Researcher: A helical proline sits amid leucines and charged side chains at this site on the alpha subunit of protein farnesyltransferase/geranylgeranyltransferase type-1. The binder is an antibody Fv.

The target sequence is MDSDEEQEWVPFKNRPEWSDVVPVEQDDGPNPVVPIAYKEEFTETMNYFRALYRADERSPRALQLTTEAIKLNSGNYTVWHFRRLILKTLSADLQNELDFTEDIAKANSKNYQL

The starting design is VH: QVQLQESGPGLVKPSETLSLTCTVSGGSLTNANYGWGWIRQPPGKGLEWIGSILGLTLTIYNPSLKSRVTISVDTSKNQFSLKMNSMTAADTAVYYCARLKVLRPKESPSRVSVYLDYWGQGTLVTVSS VL: QSALTQPPSVSGAPGQRVAISCTGSSADIDEDNLFHWYQQLPRTAPKLLIYGSNKRASGVPDRFSGSQSGTSASLVITGLQPEDEADYFCQSQIGDSTIVVFGTGTKVTVL

In silico complex, binder last:
């Protein structure tokens, strides 16, 4: 995450290829007990994830979205579940997914599994 | 308008590795709605899909070629590449790069169909000693 | 054998109707798989003609039409023109995968 200092995250709302998606905000209920200050990147990524997940859109862009979401939080079971459905639909090579999982494990050493 | 152009050697010796590059202009490789693929055509014969990359990281290969093919992407140059090991005379062909588009049927959202909406001009690769 | 079989050639006089079949092997082609078609003029790259079994690509004249029945597809050219003389390839996918397969190709000759 500090190795690619030239890489700059572009909000999904500014990506023209995502202009057809209406992001879905998290349902925290009307009065959450403690507001949690999320990074803008995580909040927007999950808003777009919810939109594609509800639509069951198993597309190449959905695969990329799950990649970005997992890099921000690799412990979200629902994101991994949807990713596996997308990979099945796209006929993914298991070696590519093993490589991705290994990279995530290296980034999260010791404490996180999915 | 998106344009694709193949580049690489026109002559490869038997048993050596073919390395081709496709340069994309008028569009971005990082657009997640598209894929990028390689197709070949032996002289006077039909089309054979070699492999594709979807979402920049997901490669899918023709099972008959998978053991000797690698497709990779260089987003900084807006290029994607083909490497094919252990070339033989049977691999002599025109090699095309192409952009893939994904069609998602509303009535079958767990299915996708892919087609190739833009093709490069092709480059002849001859395998000869 | 090939997963998608086309006749090697068809011919017609200008103004006539020709049809090109694309017969999918039931072992390889799922009934839910869509078909796409490409036109390859002599010594040129293929060009998308029909996608999603029946939709014309941009700039394709309406004399070209596609259809699908089960695991087979058909391309029809009505009002055949001399510039339609080319090779035509159908394309689909193996099973429920994204493994791409092309048909054997059909040369259309305008008499």

Modeller: All structures and outcomes here are computed, so each verdict comes from a prediction and not an assay. Numbering runs sequentially along each chain, without an antibody scheme. Binder residues are marked heavy or light; the rest are the target's.

At the start, heavy Leu54 and heavy Val102 rest against that proline, Pro60. Heavy Leu58 lies among Leu63, Leu90 and Ala92, while CDR-L3 reaches Leu90 and Ser91.

Researcher: Does glutamine in place of heavy Ala32 weaken binding?

Modeller: Yes, it is predicted to be weaker. This CDR-H1 alanine sits against Arg61, and their backbones share a hydrogen bond. A longer side chain may not fit so close an approach, but the mutant has no reliable pose to confirm that.

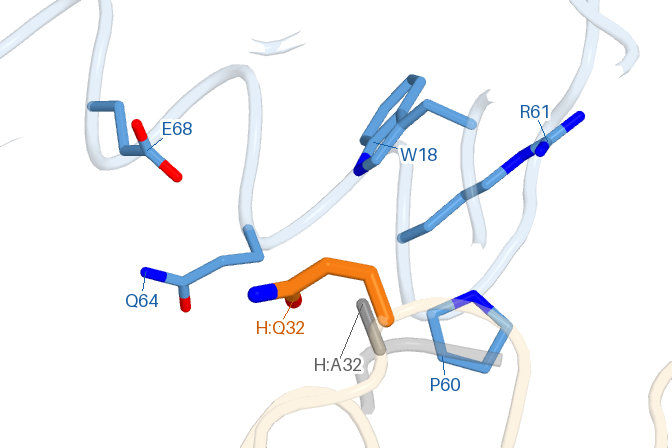
Glutamine in place of heavy Ala32 near Pro60, Arg61 and Gln64, with the old side chain gray, the new one orange and target residues blue. The close-ups each come from a single predicted structure, whose polar contacts are dashed; the discussion ignores those that don't recur across predictions.

Researcher: Is methionine in place of heavy Leu54, with tyrosine in place of heavy Gly55, predicted to improve on the baseline, our best design so far?

Modeller: No, it is a step backward. In CDR-H2, the leucine leans on Pro60 and the glycine only grazes it. The mutant cannot be placed with confidence. A ring replacing glycine could crowd the loop, but neither change can be blamed separately.

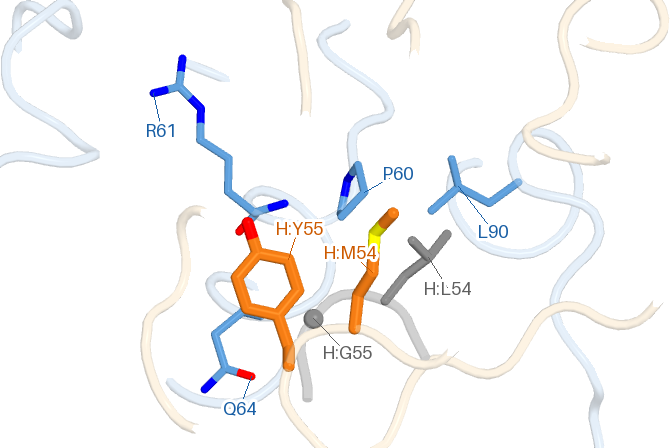
Methionine in place of heavy Leu54 and tyrosine in place of heavy Gly55, with Pro60, Arg61, Gln64 and Leu90.

Researcher: Does glutamine in place of heavy Leu58, with glycine in place of light Ser97, represent an improvement?

Modeller: No, the prediction is a regression. Heavy Leu58 occupies the hydrophobic patch of Leu63, Leu90 and Ala92, whereas light Ser97, in CDR-L3, hardly reaches Ser91. A polar amide probably suits that patch poorly, though the changes come together and the pose is uncertain. The starting design remains the baseline.

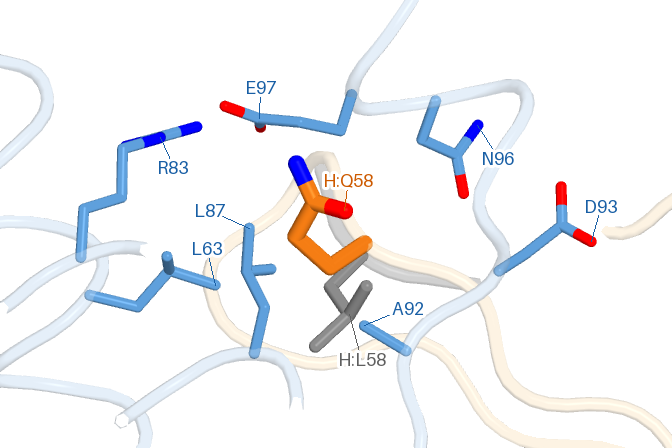
Glutamine in place of heavy Leu58, with Leu63, Leu87, Ala92 and Asn96.

Researcher: Is tyrosine in place of heavy Leu54 better, worse or the same?

Modeller: Far better in the prediction, and it becomes the baseline. Tyrosine keeps the leucine's contact with Pro60, but the antibody repositions. Heavy Leu58 trades Leu90 for Pro60, and backbone hydrogen bonds form from heavy Thr57 to Asn96 and from heavy Thr59 to Asp93. Those from heavy Ala32 to Arg61 and heavy Ser110 to Thr89 disappear. Aromatic rings pair well with proline, so the gain may reflect both that chemistry and the reseated CDR-H2.

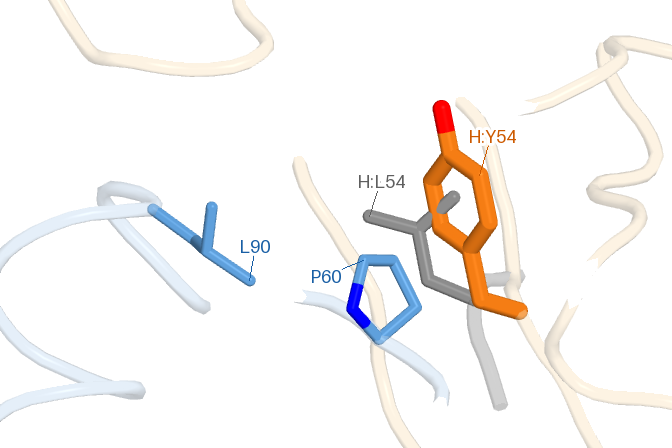
Tyrosine in place of heavy Leu54, with Pro60 and Leu90.

Researcher: Does lysine in place of heavy Arg104, with glycine in place of light Ser97, make a weaker binder?

Modeller: No, predicted binding is about unchanged, and neither is kept. In the baseline, this CDR-H3 arginine forms salt bridges with Asp20 and Glu57. Lysine preserves them and stays near the similarly charged Arg61, though no longer pressed against it. The glycine loosens the serine's contact with Leu90, and light Asp96 leaves Thr89. Perhaps in compensation, heavy Ile60 meets Leu90 and light Thr98 hydrogen-bonds to that leucine's backbone.

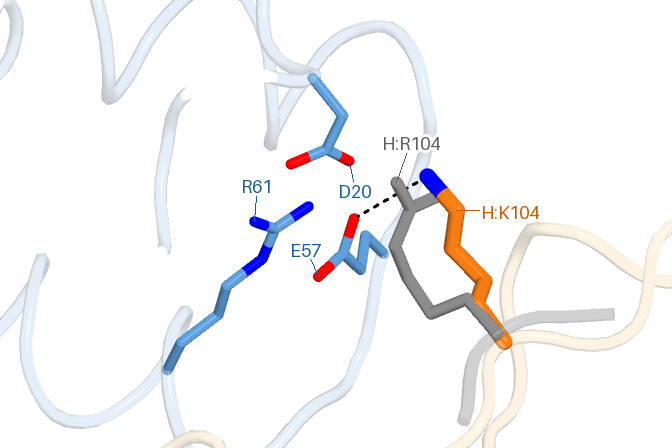
Lysine in place of heavy Arg104, with Asp20, Glu57 and Arg61.

Researcher: Is glutamate in place of heavy Thr57 predicted to improve on the baseline?

Modeller: No, they are roughly equal, so threonine stays. Glutamate retains the backbone hydrogen bond to Asn96 and swaps packing there for Leu63 and Thr67. It adds a hydrogen bond to Thr67 and a salt bridge with Arg83, and further hydrogen bonds appear elsewhere. The cost of stripping water from a carboxylate may cancel these gains.

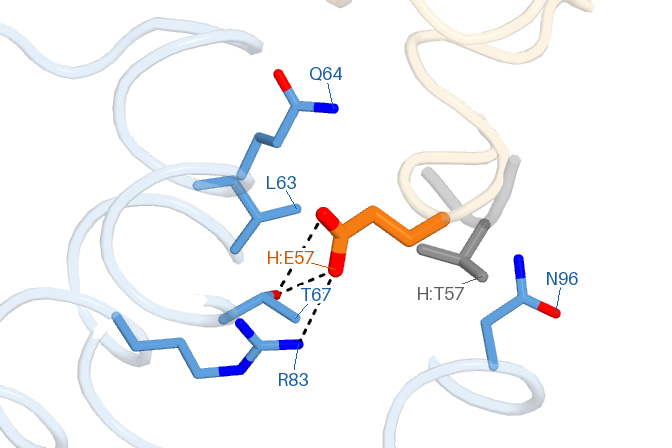
Glutamate in place of heavy Thr57, with Leu63, Thr67, Arg83 and Asn96.

Researcher: Does aspartate in place of heavy Asn33, with glutamate in place of heavy Leu56, improve binding?

Modeller: Yes, an improvement is predicted, and both join the baseline. The contacts do not explain it. The CDR-H1 asparagine hydrogen-bonds to the backbone of Glu17, while aspartate only brushes Glu17 and Arg61. At heavy position 56, in CDR-H2, neither residue touches the target consistently.

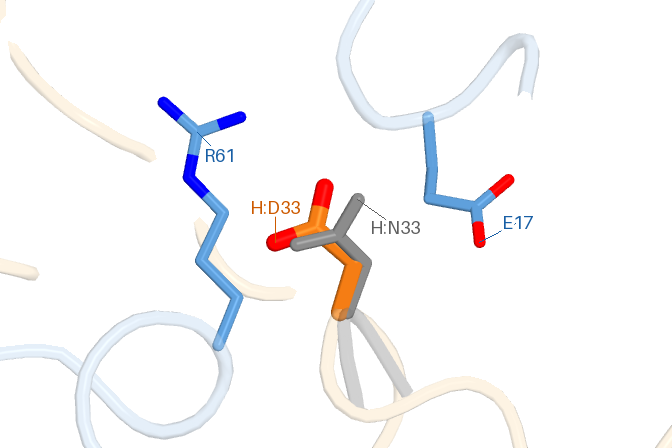
Aspartate in place of heavy Asn33, with Glu17 and Arg61.

Researcher: How does glutamate in place of heavy Arg104, with tryptophan in place of heavy Ser110, compare with the baseline?

Modeller: It is computed to be far worse. Glutamate gains a salt bridge with Arg61, but loses those with Asp20 and Glu57 and puts negative charge beside Glu57. Tryptophan lies against Arg58, whereas serine meets Asp56. The pose moves, parting heavy Ala32 from Arg61 and light Asp96 from Thr89. Charge reversal, added bulk in CDR-H3 or both could be responsible.

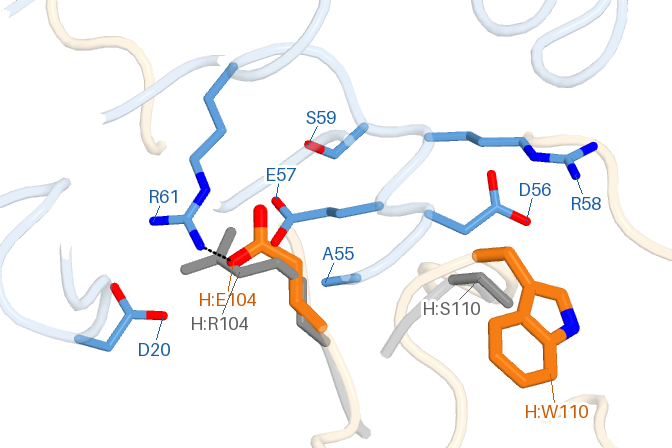
Glutamate in place of heavy Arg104 and tryptophan in place of heavy Ser110, with Asp20, Asp56, Glu57, Arg58 and Arg61.

Researcher: Does methionine in place of heavy Ile60, with alanine in place of heavy Ser110, weaken binding?

Modeller: No, modelled binding is much the same, and the baseline stands. In CDR-H2, methionine exchanges isoleucine's contact with Ser91 for Leu90 and Ala92, but heavy Leu58 loses Ala92. Alanine rests on Asp56 as serine does. The packing seems merely redistributed.

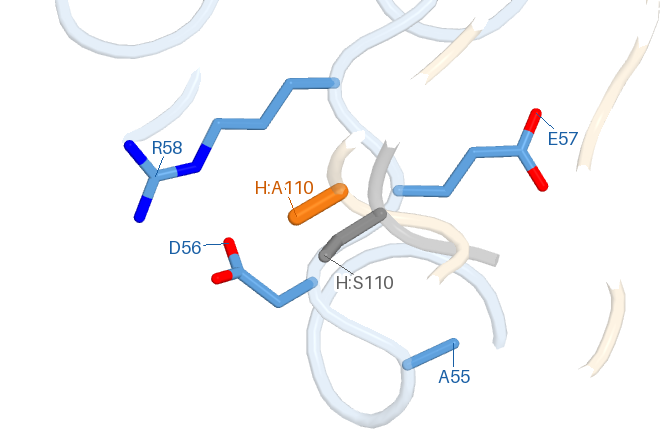
Alanine in place of heavy Ser110, with Ala55, Asp56, Glu57 and Arg58.

Researcher: Is valine in place of heavy Gly55, with glycine in place of heavy Ser110, expected to beat the baseline?

Modeller: Yes, it is an improvement, and both are carried forward. Valine reaches Pro60 and Gln64, where the old glycine has no lasting contact. Heavy Gly110 exchanges serine's contact with Asp56 for a hydrogen bond between its backbone and that of Arg58. Light Ser97 also settles on Leu90, while heavy Arg104 loses Glu57 and heavy Thr57 loses its packing against Asn96. Extra nonpolar contact and a more pliable CDR-H3 are both plausible causes, and this mutant cannot separate them.

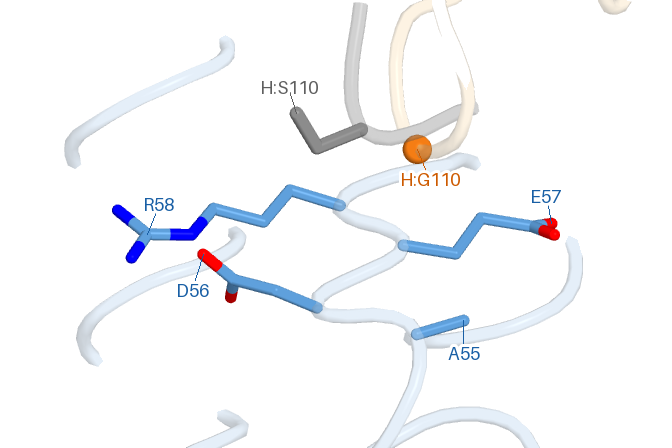
Glycine in place of heavy Ser110, with Ala55, Asp56, Glu57 and Arg58.

Researcher: Does lysine in place of light Asp96 represent an improvement?

Modeller: No, predicted binding is neither better nor worse, so aspartate stays. It rests against Thr89, while lysine only skims Thr89 and Leu90. Neither forms a salt bridge, which may be why this CDR-L3 position tolerates charge reversal.

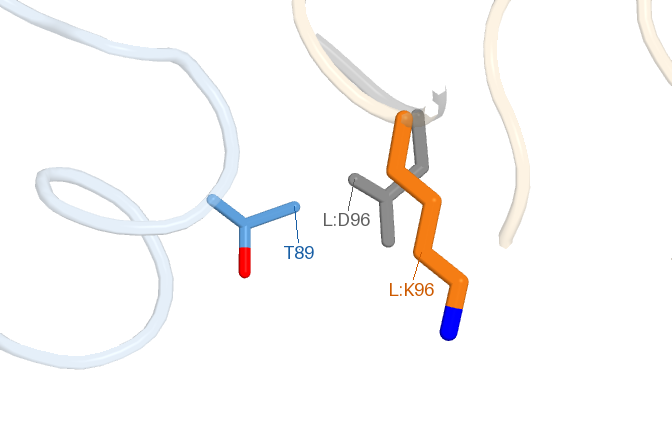
Lysine in place of light Asp96, with Thr89.

Researcher: Is leucine in place of heavy Val102 better, worse or the same?

Modeller: Far worse, by prediction. Both side chains touch Pro60, but the mutant loses the backbone bond from heavy Gly110 to Arg58. Heavy Ile60 also leaves Ser91, and heavy Lys66, in the framework, leaves Asp93. Short, beta-branched valine may fit a space where the longer leucine disturbs the surrounding interface.

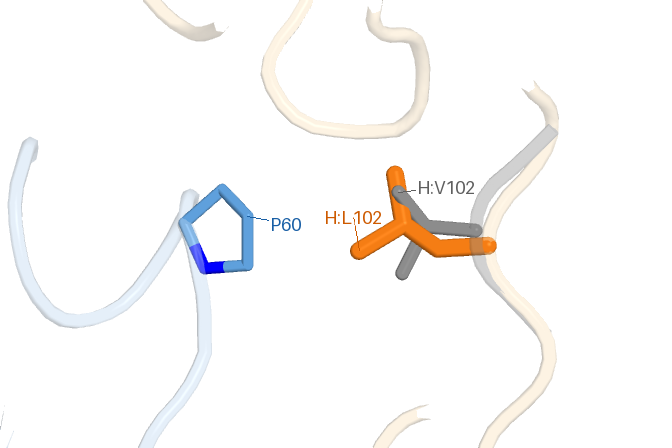
Leucine in place of heavy Val102, with Pro60.

Researcher: Does histidine in place of light Asp96 make a weaker binder?

Modeller: No, computed binding is essentially unchanged, and the baseline holds. Like lysine, histidine gives up aspartate's contact with Thr89 for a glancing approach to Thr89 and Leu90, suggesting that contact contributes little.

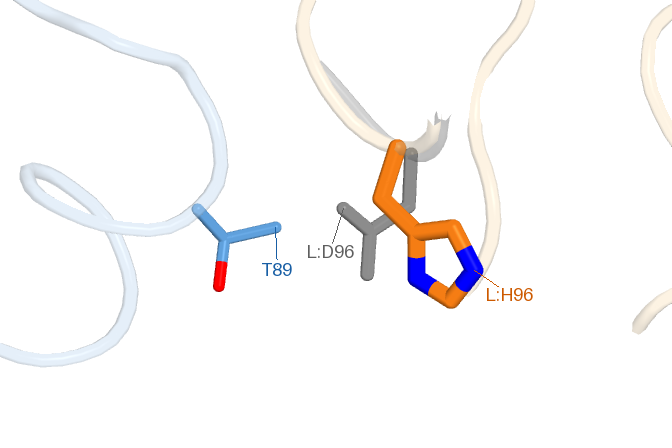
Histidine in place of light Asp96, with Thr89.

Researcher: Is histidine in place of heavy Tyr61, with tyrosine in place of light Ile99, predicted to be an improvement?

Modeller: No, a step backward. In CDR-H2, histidine keeps the tyrosine's contact with Asp93, though heavy Lys66 loses its own. In CDR-L3, isoleucine lies against Ser91, but its replacement finds no consistent partner. A looser hold on this target loop may explain the decline, with either change contributing.

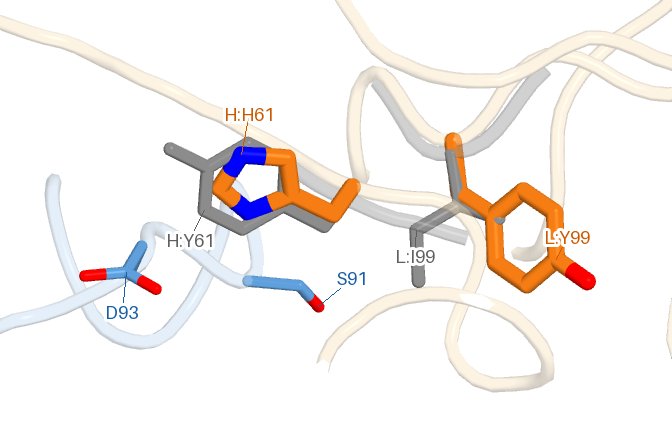
Histidine in place of heavy Tyr61 and tyrosine in place of light Ile99, with Ser91 and Asp93.

Researcher: Which design is best overall?

Modeller: The one carrying heavy Asp33, heavy Tyr54, heavy Val55, heavy Glu56 and heavy Gly110, with the light chain unchanged. It is predicted to bind far better than the start, and its interface is modelled with confidence.

Its sequence is VH: QVQLQESGPGLVKPSETLSLTCTVSGGSLTNADYGWGWIRQPPGKGLEWIGSIYVETLTIYNPSLKSRVTISVDTSKNQFSLKMNSMTAADTAVYYCARLKVLRPKESPGRVSVYLDYWGQGTLVTVSS VL: QSALTQPPSVSGAPGQRVAISCTGSSADIDEDNLFHWYQQLPRTAPKLLIYGSNKRASGVPDRFSGSQSGTSASLVITGLQPEDEADYFCQSQIGDSTIVVFGTGTKVTVL

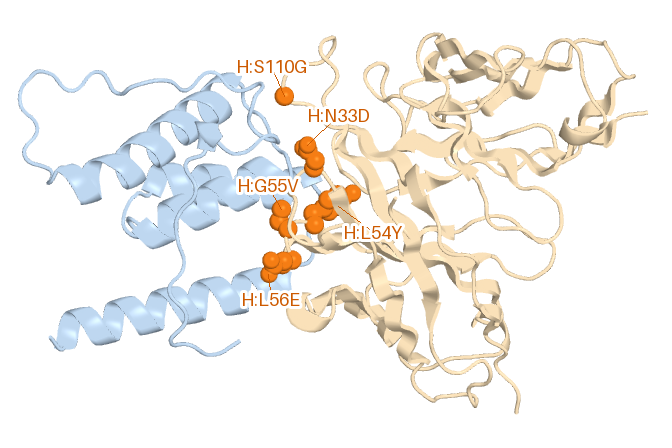
The whole final complex, with the target pale blue, the binder pale orange and side chains that differ from the start as orange spheres.

Researcher: What does this target want from a binder?

Modeller: The predictions favor a close fit around Pro60: tyrosine at heavy 54, the clearest single gain, compact valine at heavy 102, and hydrophobic leucine at heavy 58, which also reaches Leu63 and Ala92. Backbone hydrogen bonds from heavy 57, 59 and 110 tie the loops to Asn96, Asp93 and Arg58. On the evidence of paired changes only, they also favor valine at heavy 55 with glycine at heavy 110, acidic residues at heavy 33 and 56, and a positive charge at heavy 104 near Asp20. Light 96 tolerates varied charge.

They disfavor leucine at heavy 102 and, in the starting pose, glutamine at heavy 32. Less certainly, they argue against a polar residue at heavy 58, an acid at heavy 104, and large rings at heavy 55, heavy 110 or light 99.